# Reshaping a nanobody against a phage head-tail joining protein

The target is a phage head-tail joining protein: MRKNKYNPARFDKRIQILEYTKTSDGGGGYEEVLIPILNVWANIHPLHGRELYQAQQIQAQVSHKITIRYSNKVNRSHVVFFNDKYYNIQYIVNVNEANKTLELHVLERQ

The starting binder is a nanobody, numbered sequentially along its chain: QVQLVESGGGLVQAEGSLRLSCLVSGDVSGLHFVGWYRQAPGKQREFVARIISTGKINYADSVRGRFTISKDNSKKTLYLQMGSLQPEDTAVYYCRLPYMGDYWGQGTQVTVSS

Structure prediction before any mutation:
């Protein structure tokens, strides 16, 4: 049983949080593009085995659980980038509603 | 600290070609939106070309078919291949990376003589 919820060493992956932003397409129209808004340290936990099976049983489209320190700037419309891959945020859990840790439940894009 | 450095500008005759490079250095983990802009004397800076995270490329109408943008993520470098250059392409060319802040290079001068 882990006794220390705030072990900084477990947040050892550098991720980006990206936001959709409108920009001109050069011909009078607009398109949405992804722009980084935050760089944060994270723990990245790929779902596999029983965890993956359980998520699939409730049709939760989740491939990874990504844990970061609390931020009021991150929401479901954002995208996570790590190791040249993009992840859609499916839902977010504020652990114990304590405003200390966010769990991002994400699905890897292909 | 993010820094963008352009190179490859110079003087070229009309109908000539140049290849611009932009080296991105610092704490950057991806080139999700990168672009080239230019500013002629006395004019506002204008969009030239961009690549977004999906790989989609946009060009300003004035350069479509003559310029080609590309990037190398492993080298953190953005390129602009400019062909069929005309005197109206004379400008300082800037690369841009919106990344926590809005980063721009210092610019490289391109001069096209008739």
């Amino acid at each position: 049983m882990r006794k220390n919820k705030y072990n900084p060493a477990r947040f050892d992956k550098r991720i980006q949080i990206l936001e959709y932003t409108k920009t001109s397409d050069g011909g009078g129209g607009y398109e949405e593009v992804l722009i980084p808004i935050l760089n944060v340290w994270a723990n990245i936990h790929p779902l596999h085995g029983r965890e993956l099976y359980q998520a699939q049983q409730i049709q939760a489209q989740v491939s990874h659980k990504i844990t970061i320190r609390y931020s009021n700037k991150v929401n479901r419309s954002h995208v996570v980038f790590f190791n040249d891959k993009y992840y859609n945020i499916q839902y977010i859990v504020n652990v114990n509603e304590a405003n200390k840790t966010l769990e991002l439940h994400v699905l890897e894009r292909q | 600290q993010v820094q963008l450095v352009e190179s490859g500008g110079g003087l070229v005759q009309a109908e000539g070609s140049l290849r611009l490079s932009c080296l991105v250095s610092g704490d950057v983990s991806g080139l999700h939106f990168v672009g080239w802009y230019r500013q002629a004397p006395g004019k506002q800076r204008e969009f030239v070309a961009r690549i977004i995270s999906t790989g989609k490329i946009n060009y300003a109408d004035s350069v479509r078919g003559r310029f080609t943008i590309s990037k190398d993520n492993s080298k953190k470098t953005l390129y602009l291949q400019m062909g069929s250059l005309q005197p109206e392409d004379t400008a300082v060319y800037y690369c841009r990376l919106p990344y926590m802040g809005d980063y721009w290079g210092q610019g490289t001068q391109v001069t096209v003589s008739s």

All structures and changes in binding described here are computed predictions, not laboratory measurements.

## CDR1 and CDR2 against the target's strands

The first mutant is G30L/I52P. The binder's Gly30, in CDR1, only grazes target Gln16 and Phe81, while its Ile52, in CDR2, rests on target Val33. With these changes, predicted affinity falls, and the starting design remains the current lead. No reliable binding pose emerges. Proline may distort CDR2, or leucine may crowd a spot suited to glycine.

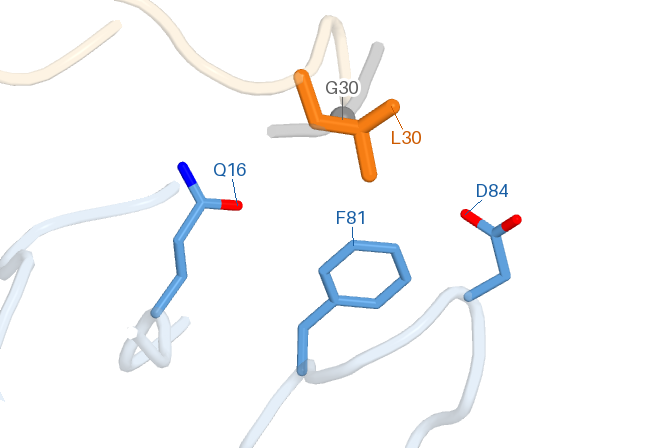
G30L beside target Gln16, Phe81 and Asp84, with the old side chain in gray, the new one in orange and target residues in blue. These views use one predicted model apiece and draw its polar contacts as dashes; the text follows the consensus of the predictions, so the two can differ.

F33W enlarges a CDR1 ring that lies against target Thr23, Val33 and Ile35. Predicted binding after this change is reduced. The mutant cannot be placed with confidence, but a plausible reading is that tryptophan is too bulky for this patch of short, branched side chains.

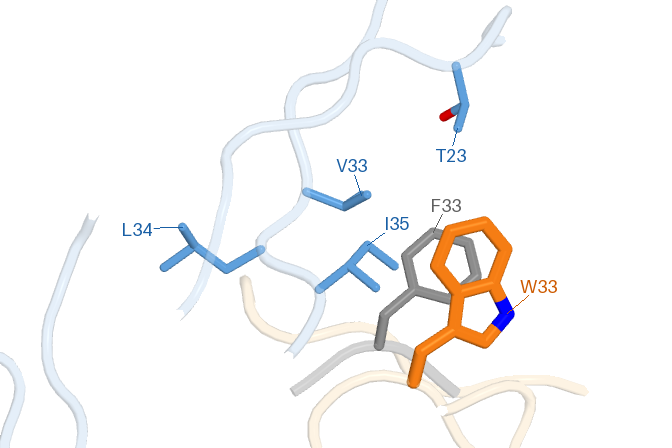
F33W with target Thr23, Val33, Leu34 and Ile35.

R50Q/K56Y removes two positive charges from CDR2. Binder Arg50 donates a hydrogen bond to the backbone of target Ser24, and binder Lys56 forms a salt bridge with target Glu31. When it comes to this pair, modelled binding gets worse. The new contacts are uncertain, though losing both charges near an acidic residue could explain the result.

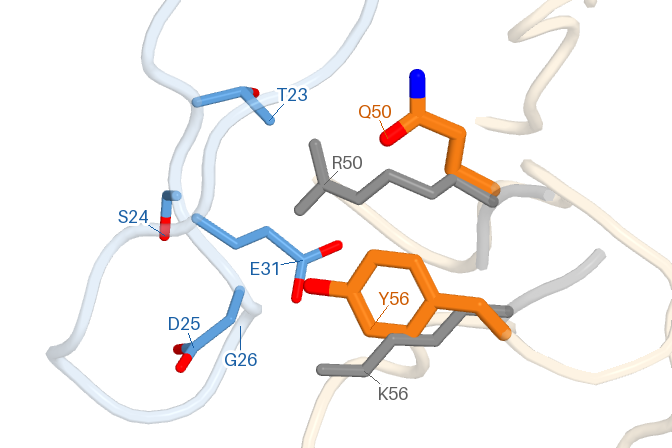
R50Q/K56Y laid onto the earlier design's pose, near target Ser24, Asp25 and Glu31.

## Along target Val33 to Leu38

I52L/M100L changes the binder's Ile52, which touches target Val33, and its Met100, in CDR3, which lies on target Ile37 and Leu38. With the two leucines, computed affinity drops. No dependable pose shows why. Both changes preserve hydrophobicity, so shape may matter: leucine branches at a different carbon from isoleucine and lacks methionine's flexible reach.

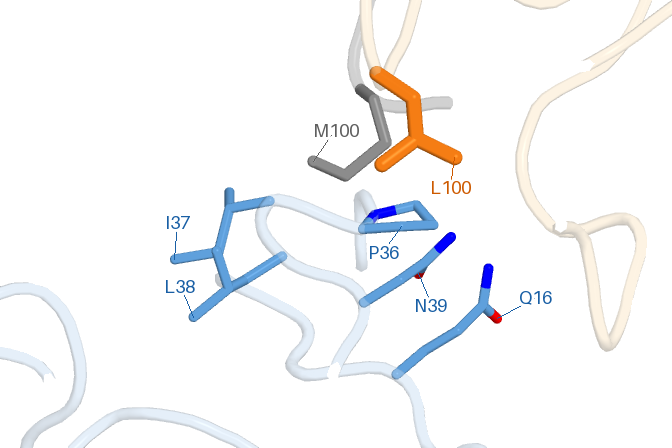
M100L beside target Pro36, Ile37, Leu38 and Asn39.

I52L/P98L/Y99W alters three binder contacts: Ile52 with target Val33, Pro98 with target Ile35, and Tyr99 with target Pro36 and Gln16, the latter including a hydrogen bond. Binding after these changes is predicted to be weaker. The complex is poorly defined. I52L has now appeared in two weaker mutants, which makes it a suspect, but the bulky tryptophan could also be responsible.

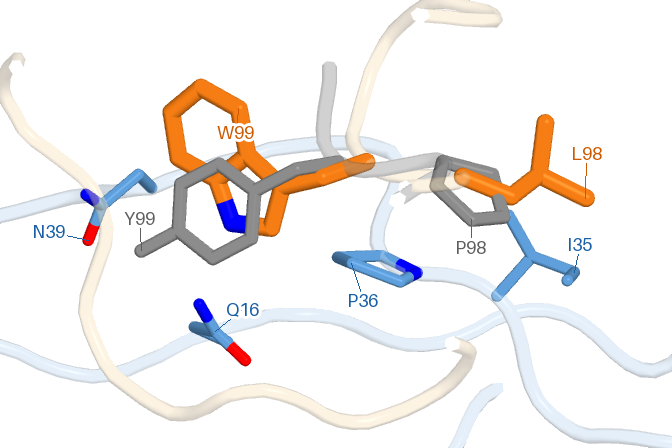
Y99W and P98L with target Gln16, Ile35, Pro36 and Asn39.

## CDR1 and its CDR2 neighbours

L31P replaces a CDR1 leucine that has no consistent contact with the target. Here, predicted binding gets far better, and this mutant becomes the current lead.

The new Pro31 nestles against target Leu18, Phe81 and Tyr86. Proline restricts the backbone and sits well against aromatic rings, so it probably both steadies the loop and fills this hydrophobic patch.

Contacts shift elsewhere too. Binder Ser29 now bonds to target Gln16 through its backbone, while binder His32 lets go of target Gln16 and Leu18. In the binder's framework, Phe47 gains contact with target Ser24, and Asp61 forms a backbone-to-backbone hydrogen bond with target Gly26.

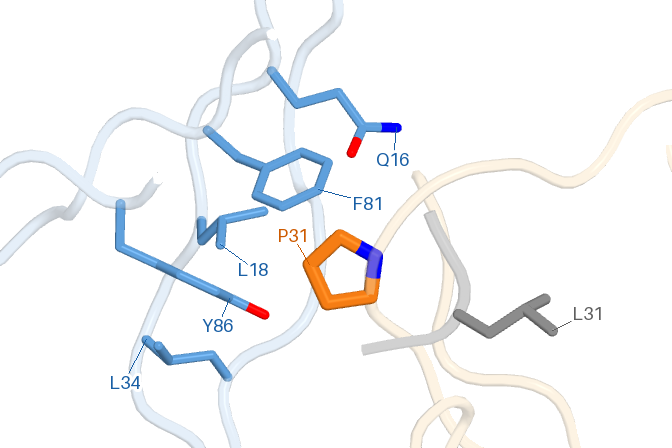
L31P with target Gln16, Leu18, Leu34, Phe81 and Tyr86.

G30E/F33N/K56M is built on this new lead. The binder's Gly30 skims target Gln16 and Phe81, its Phe33 covers target Thr23, Val33 and Ile35, and its Lys56 pairs with target Glu31. With these changes, expected affinity falls sharply. No clear pose remains. Methionine cannot keep the salt bridge, asparagine offers less nonpolar surface, and glutamate adds bulk and charge, so any of them could contribute.

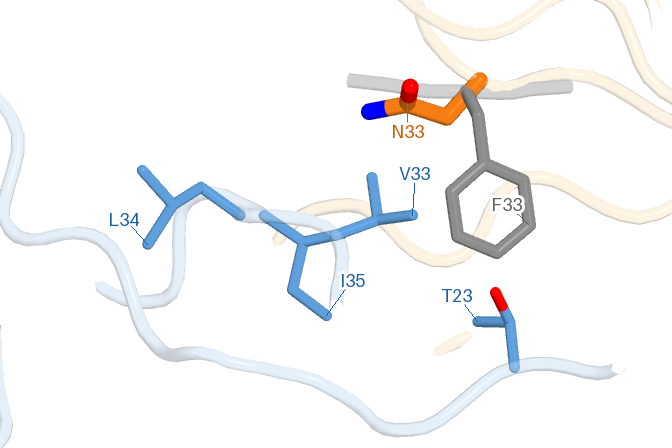
F33N laid onto the earlier design's pose, with target Thr23, Val33, Leu34 and Ile35.

V28I/P31F/N58D replaces the binder's proline on target Leu18, Phe81 and Tyr86. It also changes binder Val28, which has no lasting contact, and binder Asn58, which brushes target Asp25 and Glu31. Predicted binding afterwards is greatly reduced, and the pose is unresolved. Losing proline's compact ring is a likely cause, given its effect alone, although the new aspartate may also repel the two acidic target residues.

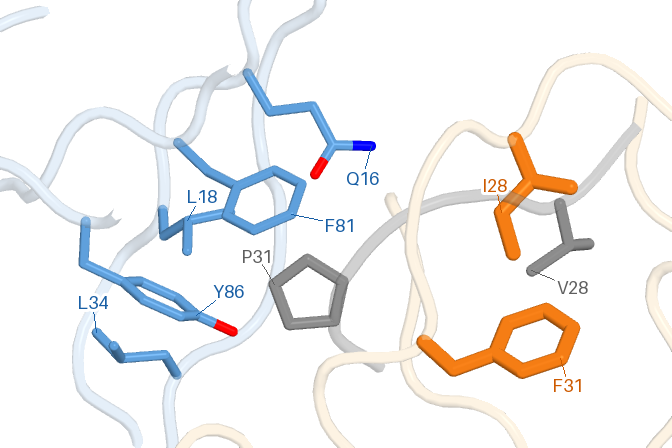
P31F and V28I with target Gln16, Leu18, Phe81 and Tyr86.

## CDR3 and CDR1 around target Pro36 and Gln16

F33E/Y99F puts a charge in place of the binder ring on target Thr23, Val33 and Ile35. It also removes the hydroxyl from binder Tyr99, which rests on target Pro36. For this pair, modelled binding gets worse.

Binder Phe99 keeps its contact, but Glu33 touches only target Ile35. The binder's Arg50 loses a salt bridge that it makes with target Glu31 in the current lead, and its Phe47 leaves target Ser24. These losses seem to outweigh new CDR2 packing against target Thr23, Asp25 and Glu31.

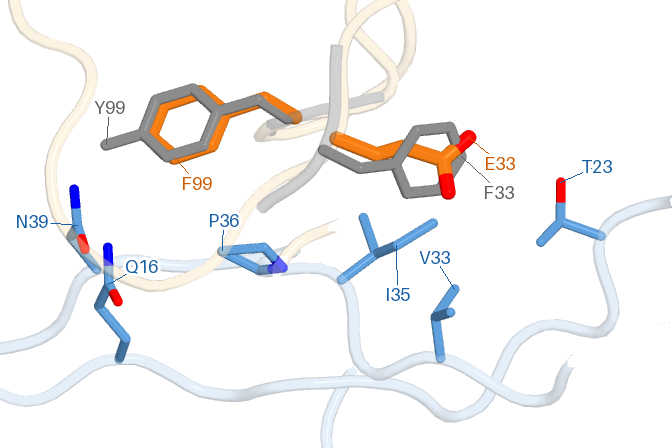
F33E/Y99F with target Thr23, Val33, Ile35 and Pro36.

P98I/M100I changes binder Pro98, on target Ile35, and binder Met100, which in the current lead stretches along target Pro36 to Asn39 and shares a backbone hydrogen bond with that proline. With two isoleucines, predicted affinity declines.

Both still touch the same target residues, and binder Tyr99 gains a hydrogen bond to target Gln16. However, the backbone bond disappears, as does binder Phe47's contact with target Ser24. Branching close to the main chain at position 100 may hinder the backbone pairing.

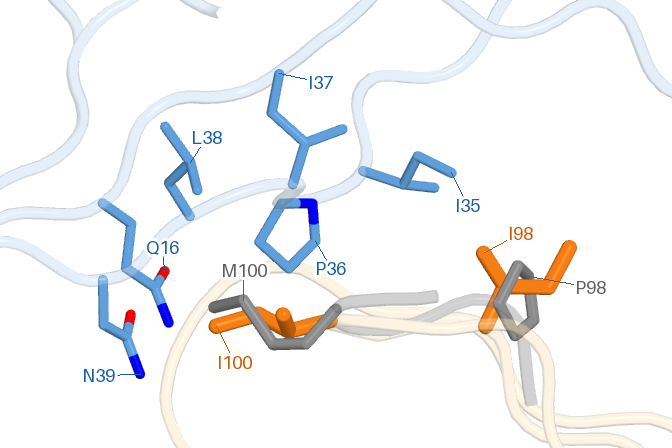
M100I and P98I with target Gln16 and Ile35 through Asn39.

G30V/N58G/Y99F alters the binder's Tyr99, on target Pro36, and two of its glancing contacts: Gly30 near target Gln16 and Phe81, and Asn58 near target Asp25 and Glu31. Computed binding after these changes is much weaker, with no trustworthy pose. Valine may restrict a turn that needs glycine's freedom, or the new glycine may loosen CDR2.

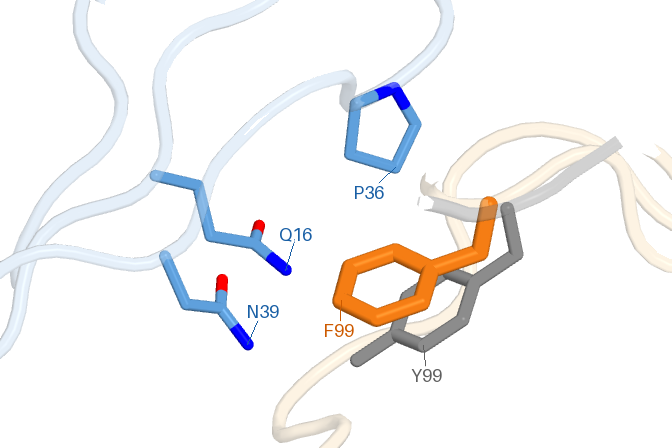
Y99F beside target Gln16, Pro36 and Asn39.

S29F/G30S enlarges binder Ser29, whose backbone bonds to target Gln16, and the adjacent glycine at the edge of target Gln16 and Phe81. In this case, predicted binding gets far worse. The contacts cannot be read reliably, but the result fits the idea that this stretch of CDR1 needs small residues.

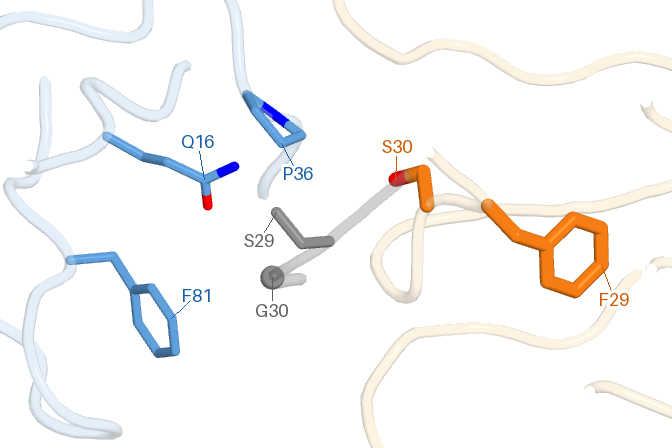
S29F/G30S laid onto the earlier design's pose, near target Gln16, Pro36 and Phe81.

S29F/M100F puts rings at two binder positions that make backbone hydrogen bonds: Ser29 with target Gln16, and Met100 with Pro36 of the target strand it lies along. With both rings, modelled affinity falls steeply, and the binder finds no convincing placement. A backbone bond still depends on the side chain fitting, and either ring might push its loop away.

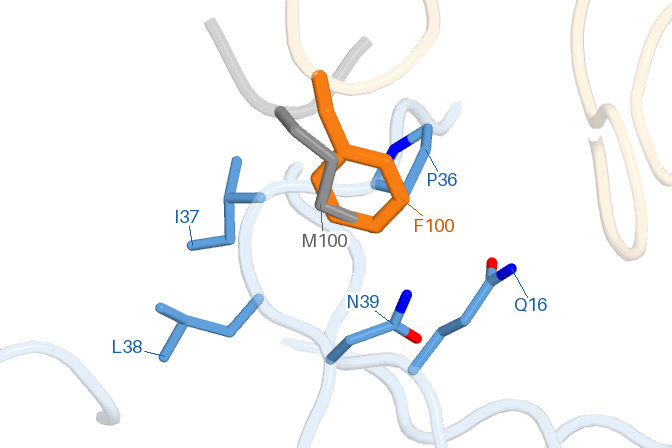
M100F with target Gln16 and Pro36 through Asn39.

P98L/Y99F changes the binder's proline on target Ile35 and its tyrosine on target Pro36. Predicted binding after this pair is improved, and both changes join L31P in the current lead.

The binder's Leu98 and Phe99 keep the same partners, and leucine may cover target Ile35 more fully, though neither change is tested alone. Binder Asn58 gains a hydrogen bond to the backbone of target Asp25. Meanwhile, binder Phe33 withdraws from target Val33 and Ile35, and binder Arg50 loses its bond to target Ser24. Both changes appeared earlier in weaker mutants, so a poor combination need not rule out its members.

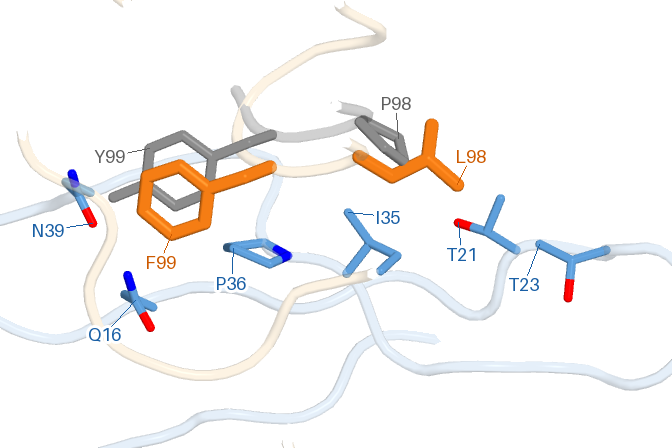
Y99F and P98L with target Gln16, Thr23, Ile35 and Pro36.

## Polar contacts near target Thr23 and Glu31

Next comes F33E/R50S/Y59K. In the current lead, binder Phe33 touches only target Thr23, binder Arg50 forms a salt bridge with target Glu31, and binder Tyr59 just reaches target Asp25 and Gly26. When it comes to this trio, predicted binding gets better, and all three changes are carried forward.

Binder Glu33 lies against target Thr23 and hydrogen-bonds to it. The binder's Ser50 makes no persistent contact, and its Lys59 only grazes target Gly26. Binder Asn58 trades its bond to target Asp25 for packing there, and now hydrogen-bonds to target Glu31.

F33E was earlier part of a weaker mutant. It may suit this setting because the ring had already left its hydrophobic partners, or because the binder's arginine is gone. The three contributions cannot be separated.

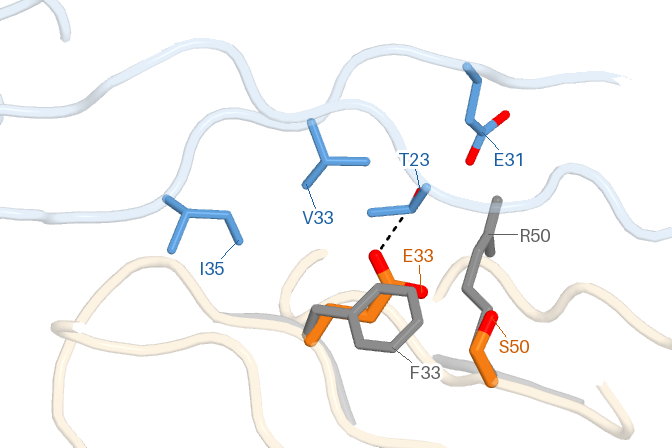
F33E and R50S with target Thr23, Glu31, Val33 and Ile35.

S29D/K56E/M100N changes the binder's Ser29, bonded through its backbone to target Gln16, its Lys56, paired with target Glu31, and its Met100, lying along target Pro36 to Asn39. With these changes, expected affinity drops sharply, so the current lead stands. No credible pose is found. Reversing the charge at position 56 probably turns attraction into repulsion, and asparagine is a poor substitute for methionine on a hydrophobic surface.

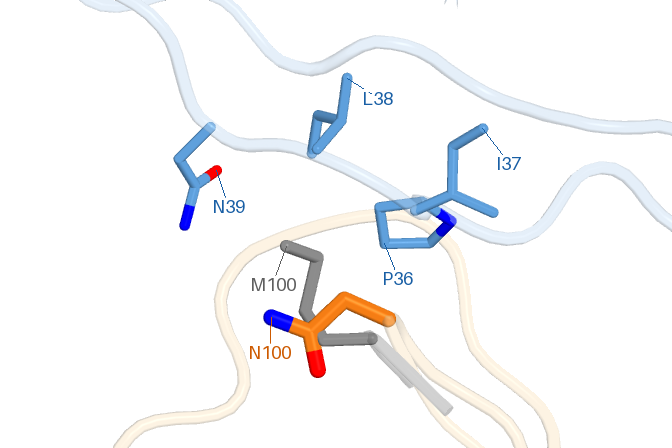
M100N laid onto the earlier design's pose, beside target Pro36, Ile37, Leu38 and Asn39.

## The whole interface

The best design carries L31P/F33E/R50S/Y59K/P98L/Y99F. It has a confidently modelled interface and is predicted to bind far better than the starting nanobody.

Its sequence is: QVQLVESGGGLVQAEGSLRLSCLVSGDVSGPHEVGWYRQAPGKQREFVASIISTGKINKADSVRGRFTISKDNSKKTLYLQMGSLQPEDTAVYYCRLLFMGDYWGQGTQVTVSS

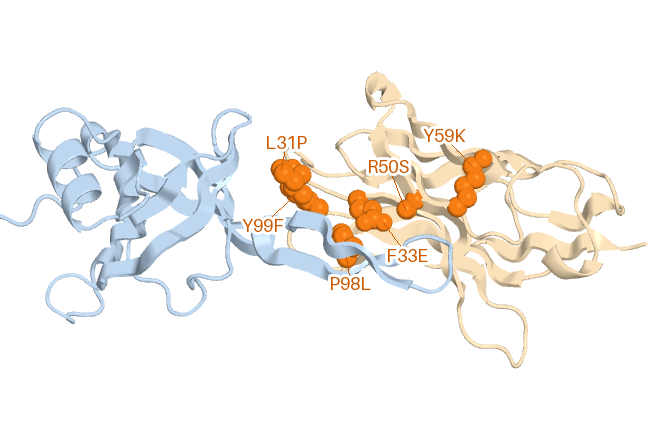
The final complex, with the target in pale blue, the binder in pale orange and side chains that differ from the start as orange spheres.

The predictions most clearly favor proline at binder position 31, against target Leu18, Phe81 and Tyr86. They also favor a hydrophobic CDR3 along the target's strand, with Leu98 on target Ile35, Phe99 on target Pro36, and a flexible, unbranched Met100 that spans target Pro36 to Asn39 and keeps its backbone hydrogen bond.

The favored polar contacts are the binder's positive Lys56 and neutral Asn58 facing target Glu31 and, alongside the other final changes, its Glu33 bonding to target Thr23. Binder Ile52 covers target Val33, while the framework's Phe47 and the backbone of its Asp61 hold the target loop around Gly26.

Mostly on the evidence of combined changes, the predictions argue against enlarging the binder's Ser29 or Gly30, replacing its Pro31, Ile52, Asn58 or Met100, removing the positive charge at position 56, or placing tryptophan at positions 33 or 99.